Mutating a Minibinder Against a DUF6957 Domain-Containing Protein

The target is a DUF6957 domain-containing protein from Gammaproteobacteria, and the chain shown may be one domain of it. The binder is a minibinder of 67 residues. Structures and effects alike come from a structure prediction model, and no experiment has confirmed any of them.

Target sequence: MDDLKKVSYLLYAPGEVMPGIEMSLAEACARGSAAALLDEVPFCVVRDWIWIDLIVPDAIRETLQAAGQQPAMVYAGRVLYDSANRFQEGDWVRTTQLIEFADGCIFRTRNTRYVLAGPGARKSAELTTVLKIF

Starting binder sequence: LEYLLRQLSVKELEKLLEKVYSIKASYREKHNIPPGRSGSEIDKAIYRTLQEVMRVYVEKEMEEAAQ

The site on the target has three parts. The first is the N-terminal segment, where Met1, Leu4, Val7, Tyr9 and Tyr12 offer a largely nonpolar surface, with Lys5 adding a positive charge. The second is a loop containing Phe87, Asp91, Trp92 and Arg94, which mixes aromatic rings with charges of both signs. The third is the C-terminal end, Lys132 to Phe134. The binder meets these with its second helix, its third helix and the loop between them. In the starting design, the second helix lies near Leu4 and Phe134, the loop near Phe87 to Arg94, and the third helix along the target's N-terminal helix. This design is the first reference, and a variant replaces it only if its predicted binding is better.

1. Introduced into the binder, glutamate 14 to glutamine together with glycine 36 to serine gives a predicted affinity that is compromised, and the reference stays. In the reference, Glu14 on helix 2 touches target Met1, and Gln14 still does. Gly36, in the loop, shares a backbone-to-backbone hydrogen bond with target Arg94; Ser36 only rests against that residue. The lost hydrogen bond may explain the decline, although the pair is not separated.

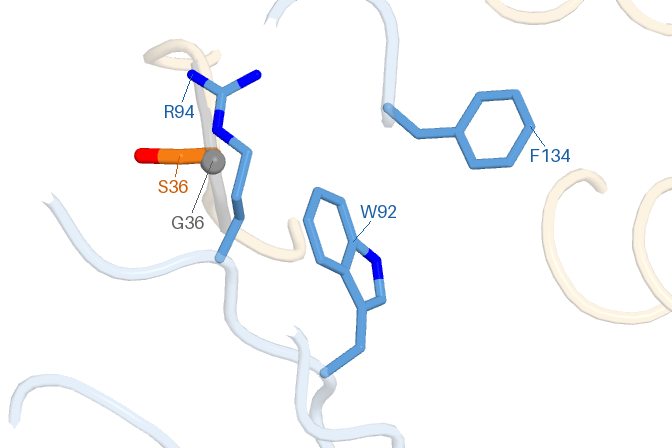
Glycine 36 to serine beside target Trp92, Arg94 and Phe134, with the old side chain in gray, the new one in orange and the target's residues in blue. Throughout, dashed lines are the polar contacts of just the one model drawn; a bond that most other predictions lack is treated as absent in the text.

2. The variant carrying glycine 36 to tyrosine and tyrosine 57 to valine is set against the reference, and its predicted binding is found to be inferior; neither mutation is kept. Tyr36 retains the backbone hydrogen bond with target Arg94. On helix 3, Tyr57 covers target Met1, Lys5 and Ser8, whereas Val57 reaches only Lys5. Valine's smaller size plausibly accounts for that lost coverage, but the effect of each mutation alone remains unknown.

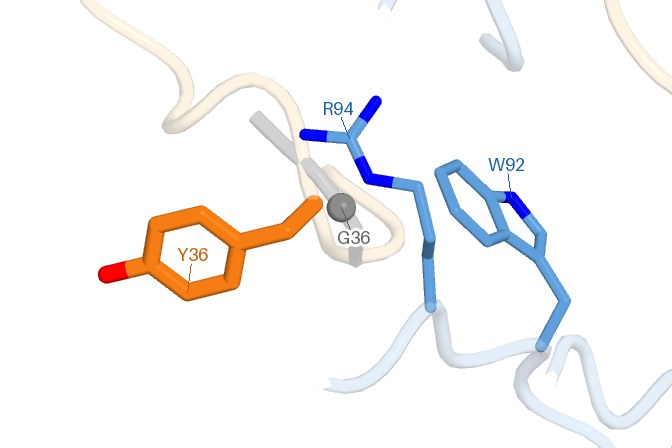
Glycine 36 to tyrosine beside target Trp92 and Arg94.

3. The model says that methionine 54 to threonine greatly weakens the interface with the target, so the reference is unchanged. Met54 sits on helix 3 and lies against target Val7, Ser8 and Tyr12. With Thr54 in its place, the model no longer settles on a reliable arrangement of the complex, so no new contacts can be read. Threonine is shorter than methionine, and it probably covers too little of this surface.

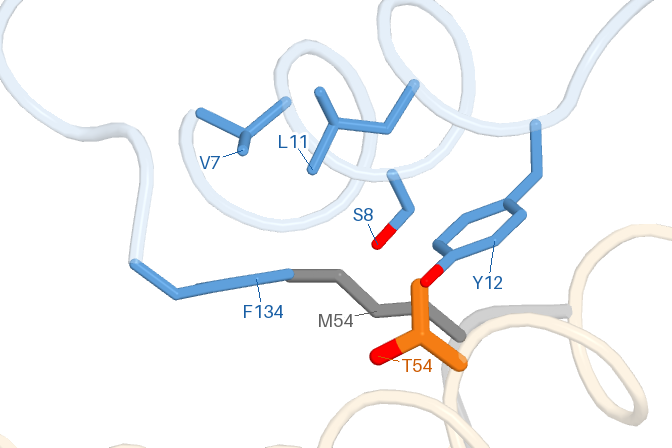
Methionine 54 to threonine, with target Val7, Ser8, Leu11, Tyr12 and Phe134.

4. Binding after tyrosine 21 to glycine and glutamate 61 to aspartate is predicted to be about the same, and the reference is retained. Tyr21, on helix 2, touches target Leu4 and hydrogen-bonds to the backbone of Lys132; Gly21, having no side chain to offer, leaves almost nothing there. On helix 3, Glu61 forms a salt bridge with target Lys5 and a hydrogen bond to Tyr9. Asp61 keeps only the hydrogen bond, while binder Glu14 takes up a salt bridge with Lys5. That replacement may offset part of the loss.

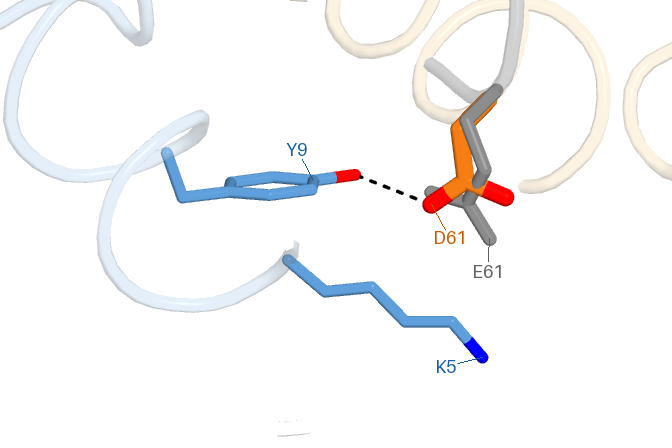
Glutamate 61 to aspartate beside target Lys5 and Tyr9.

5. Introduced into the binder, leucine 17 to alanine gives a predicted affinity that is compromised, and Leu17 remains in the reference. This residue sits on helix 2, against target Leu4. Ala17 makes hardly any contact with it. Contacts also disappear elsewhere, including the hydrogen bond from Tyr21 to the backbone of target Lys132. Because the mutation is tested alone, the decline belongs to it, and the likely reason is that alanine is too small to cover Leu4.

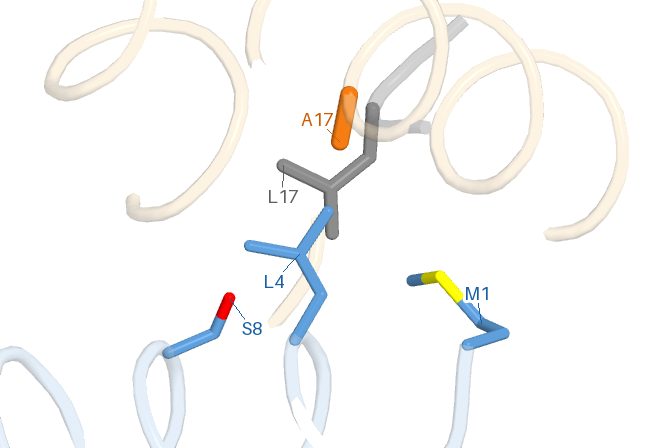
Leucine 17 to alanine, with target Met1, Leu4 and Ser8.

6. The variant with glutamine 51 to leucine and tyrosine 57 to glutamate is set against the reference, and its predicted binding is found to be far inferior; it is set aside. Gln51, on helix 3, hydrogen-bonds to target Tyr12 and lies against it. Tyr57 covers Met1, Lys5 and Ser8. The model gives no dependable placement for the variant, so its contacts stay unknown. Leucine's side chain cannot form a hydrogen bond, which may matter at Tyr12, but the share of each mutation cannot be told.

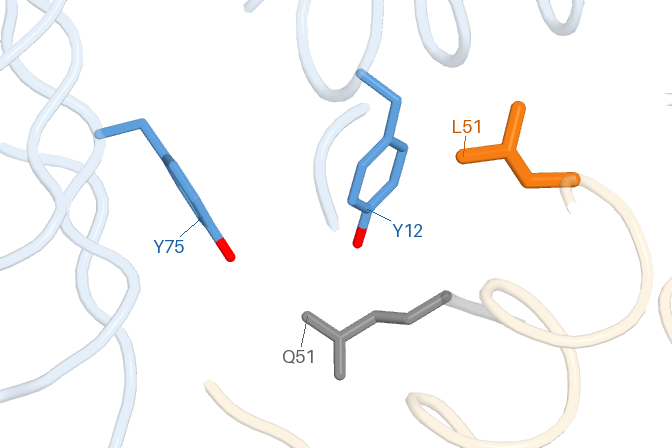
Glutamine 51 to leucine, laid onto the earlier design's pose, with target Tyr12 and Tyr75.

7. The model says that glutamate 14 to serine with methionine 62 to proline greatly weakens the interface with the target, and the reference stands. Glu14 touches target Met1 from helix 2, while Met62, near the end of helix 3, lies against Tyr9 and Pro14. Once both are replaced, the predicted complex is too uncertain to interpret. Proline generally fits poorly within a helix, so it is a plausible cause, though serine 14 is not excluded.

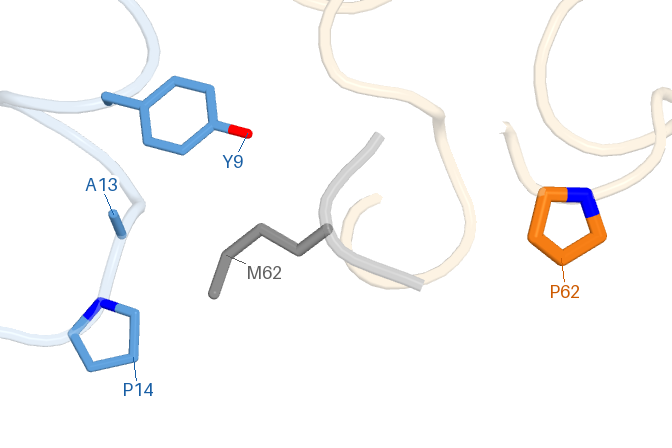
Methionine 62 to proline, laid onto the earlier design's pose, with target Tyr9, Ala13 and Pro14.

8. Binding after methionine 54 to arginine is predicted to be stronger, and this variant becomes the new reference. Met54 touches target Val7, Ser8 and Tyr12. Arg54 gives up Val7, keeps the other two and adds Leu11 and Ile133, with hydrogen bonds to the backbone of Lys132 and Ile133. Some contacts are lost elsewhere, among them the hydrogen bond from Arg28 to the backbone of Phe134. Arginine is long as well as polar, which probably lets it combine broad contact with hydrogen bonding here.

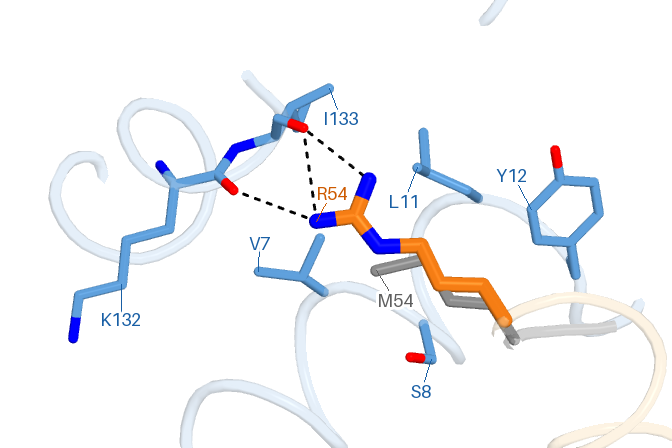
Methionine 54 to arginine, with target Val7, Ser8, Leu11, Tyr12, Lys132 and Ile133.

9. Introduced into the binder, valine 58 to leucine gives a predicted affinity that is severely compromised, and the reference with Arg54 is kept. Val58 lies in the middle of the helix 3 contact, touching target Ser8, Tyr9, Tyr12 and Ala13. For Leu58 the model offers no trustworthy position. The two side chains are both nonpolar and differ chiefly in size and shape, so the likely problem is that leucine is too bulky for this spot.

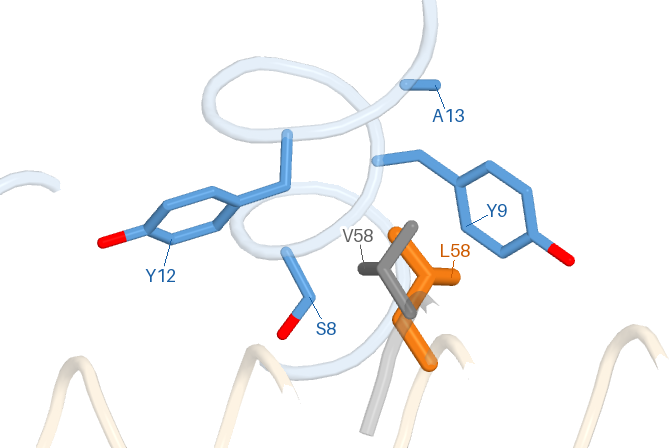
Valine 58 to leucine among target Ser8, Tyr9, Tyr12 and Ala13.

10. The variant with tyrosine 21 to valine and arginine 28 to glutamate is set against the reference, and its predicted binding is found to be nearly indistinguishable; the reference does not change. Tyr21 touches target Leu4 and Lys132, and Val21 keeps only Leu4. Arg28, also on helix 2, rests on Phe134, whereas Glu28 has no lasting contact with the target. Further contacts are lost around the loop. The contacts alone do not explain why the prediction holds steady.

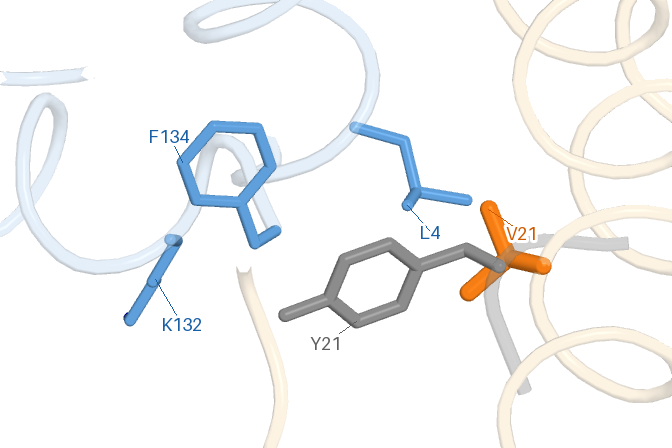
Tyrosine 21 to valine, with target Leu4, Lys132 and Phe134.

11. The model says that leucine 17 to glutamine greatly weakens the interface with the target, so Leu17 is retained. In the reference this side chain covers target Leu4. With Gln17, the model reaches no reliable view of the complex. Glutamine is not much different from leucine in size but is polar, which suggests that a nonpolar side chain is needed against Leu4.

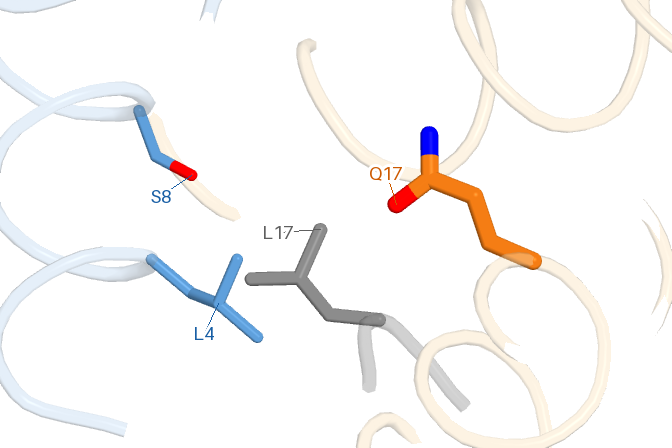
Leucine 17 to glutamine, laid onto the earlier design's pose, with target Leu4 and Ser8.

12. Binding after arginine 37 to glutamate and arginine 55 to phenylalanine is predicted to be much weaker, and both arginines stay in the reference. Arg37, in the loop, hydrogen-bonds to the backbone of target Arg86 and rests on Phe87; Glu37 holds neither contact. Arg55, on helix 3, touches Tyr12, as does Phe55. The visible losses therefore lie mostly around the loop, perhaps because glutamate is shorter than arginine, but the mutations are not tested apart.

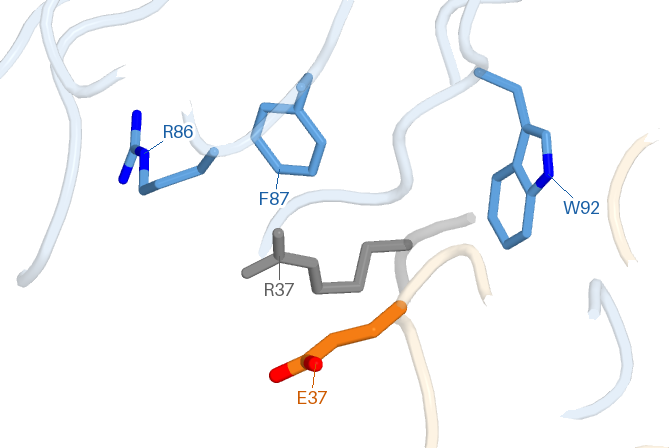
Arginine 37 to glutamate, with target Arg86, Phe87 and Trp92.

13. Introduced into the binder, lysine 44 to histidine together with arginine 54 to tryptophan gives a predicted affinity that is severely compromised; the reference is untouched. Lys44, on helix 3, forms a salt bridge with target Asp91, hydrogen-bonds to Gln88 and touches Trp92. Arg54 makes the contacts described in paragraph 8. Neither new side chain receives a dependable position. Tryptophan lacks arginine's positive charge and is far less polar, which may cost the hydrogen bonds at Lys132 and Ile133, but histidine 44 could be equally responsible.

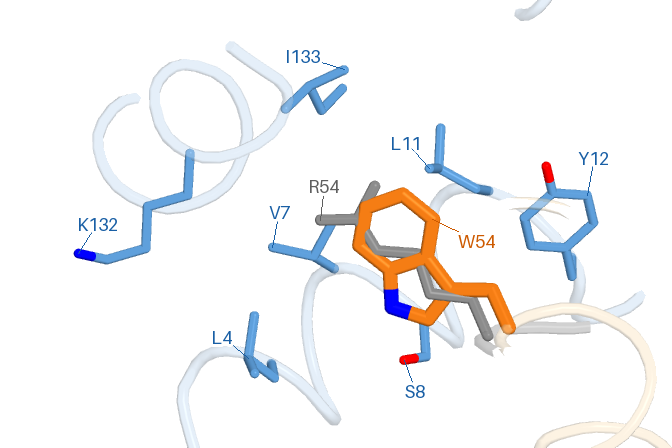
Arginine 54 to tryptophan, with target Leu4, Val7, Ser8, Leu11, Tyr12, Lys132 and Ile133.

14. The variant with lysine 24 to asparagine and serine 38 to proline is set against the reference, and its predicted binding is found to be superior; it becomes the new reference. On helix 2, Lys24 rests on target Phe134, and Asn24 scarcely reaches it. In the loop, Ser38 touches Asp91 and Trp92, while Pro38 touches both and also Phe87. Nonpolar proline plausibly suits these aromatic neighbors, although the gain belongs to the pair.

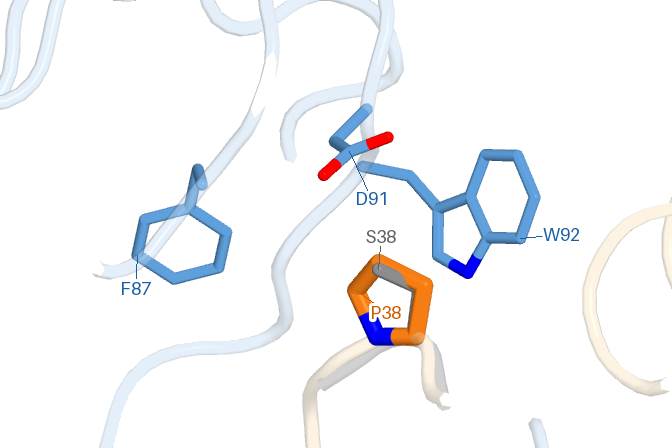
Serine 38 to proline, with target Phe87, Asp91 and Trp92.

15. The model says that asparagine 24 to alanine with glutamate 61 to aspartate strengthens the interface with the target, and both mutations enter the reference. Ala24 lies against target Phe134, where Asn24 has little contact. Asp61 loses the salt bridge with Lys5 but keeps its hydrogen bond and its contact with Tyr9. Alanine's nonpolar character may favor Phe134, though the pair shares the credit.

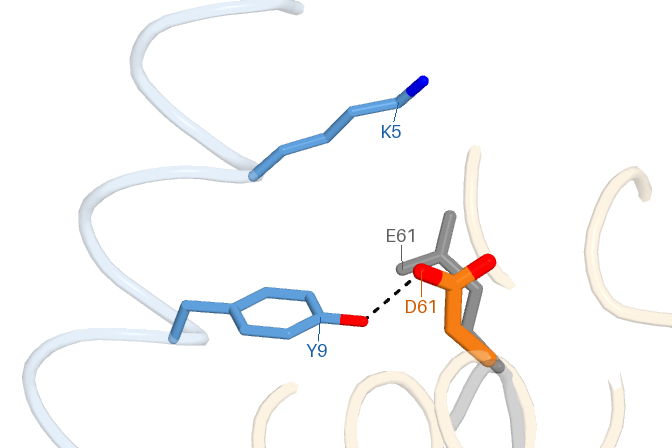
Glutamate 61 to aspartate, with target Lys5 and Tyr9, in the design carrying arginine 54 and proline 38.

16. Binding after alanine 24 to lysine and glutamine 51 to arginine is predicted to be much weaker, and the reference keeps Ala24 and Gln51. Lys24 still touches target Phe134 and adds a hydrogen bond to its backbone. Arg51 still lies against Tyr12 but loses the hydrogen bond that Gln51 makes. Gly36 also loses a backbone hydrogen bond with Phe134. Arginine is larger than glutamine and charged, so it may fit less well beside Tyr12, but the two mutations are not isolated.

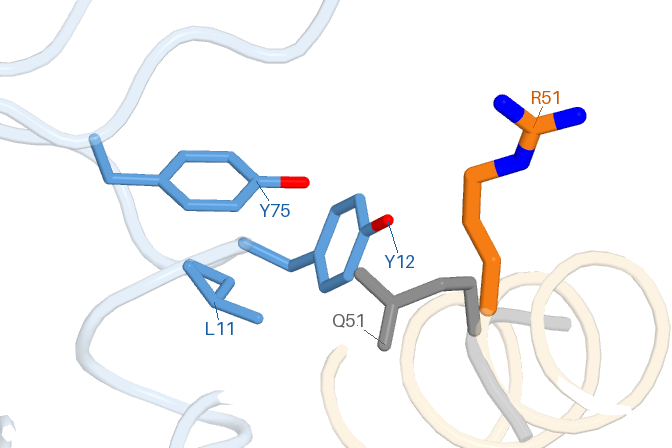
Glutamine 51 to arginine, with target Leu11, Tyr12 and Tyr75.

The best design overall is the variant from paragraph 15. It differs from the starting design by alanine 24, proline 38, arginine 54 and aspartate 61, and its predicted binding is far better.

Final binder sequence: LEYLLRQLSVKELEKLLEKVYSIAASYREKHNIPPGRPGSEIDKAIYRTLQEVRRVYVEKDMEEAAQ

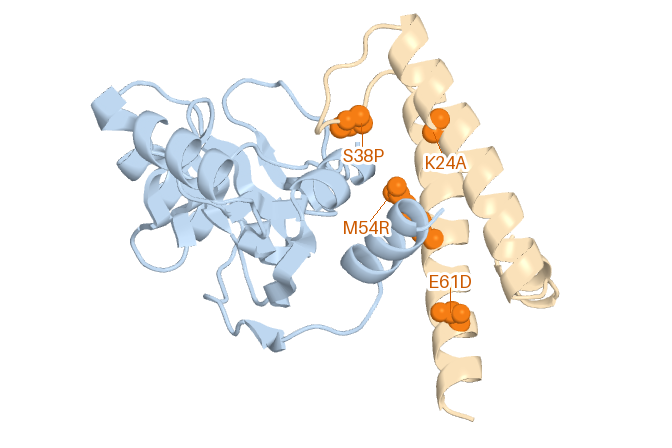
The whole final complex, with the target in pale blue, the binder in pale orange and the side chains that differ from the start as orange spheres.

What the predictions favor is a binder that treats each part of this target differently. Against target Leu4, position 17 needs leucine: both alanine and glutamine, each tested alone, lower the predicted binding. Along the target's N-terminal helix, position 58 favors compact valine over leucine. Position 54 favors a long side chain that also hydrogen-bonds near the target's C-terminal end; arginine surpasses methionine there, and threonine falls far short.

Other lessons carry more doubt, because the mutations come in pairs. Glutamine 51, which hydrogen-bonds to Tyr12, seems worth keeping, as do tyrosine 57 and methionine 62. In the loop, glycine 36 and arginine 37 are best left alone, and proline 38 appears to suit Phe87 and Trp92. Lysine 44 pairs with Asp91 and is a poor candidate for change. Near Phe134, small alanine 24 appears in the best design, and aspartate 61 serves well beside Tyr9 without a salt bridge to Lys5. Positions 21 and 28 look more tolerant, since the pairs that alter them leave the prediction almost unchanged.

The changes to avoid are shortened or polar side chains facing Leu4, extra bulk at position 58, and, more tentatively, proline near the end of helix 3 or the loss of positive charge opposite Asp91.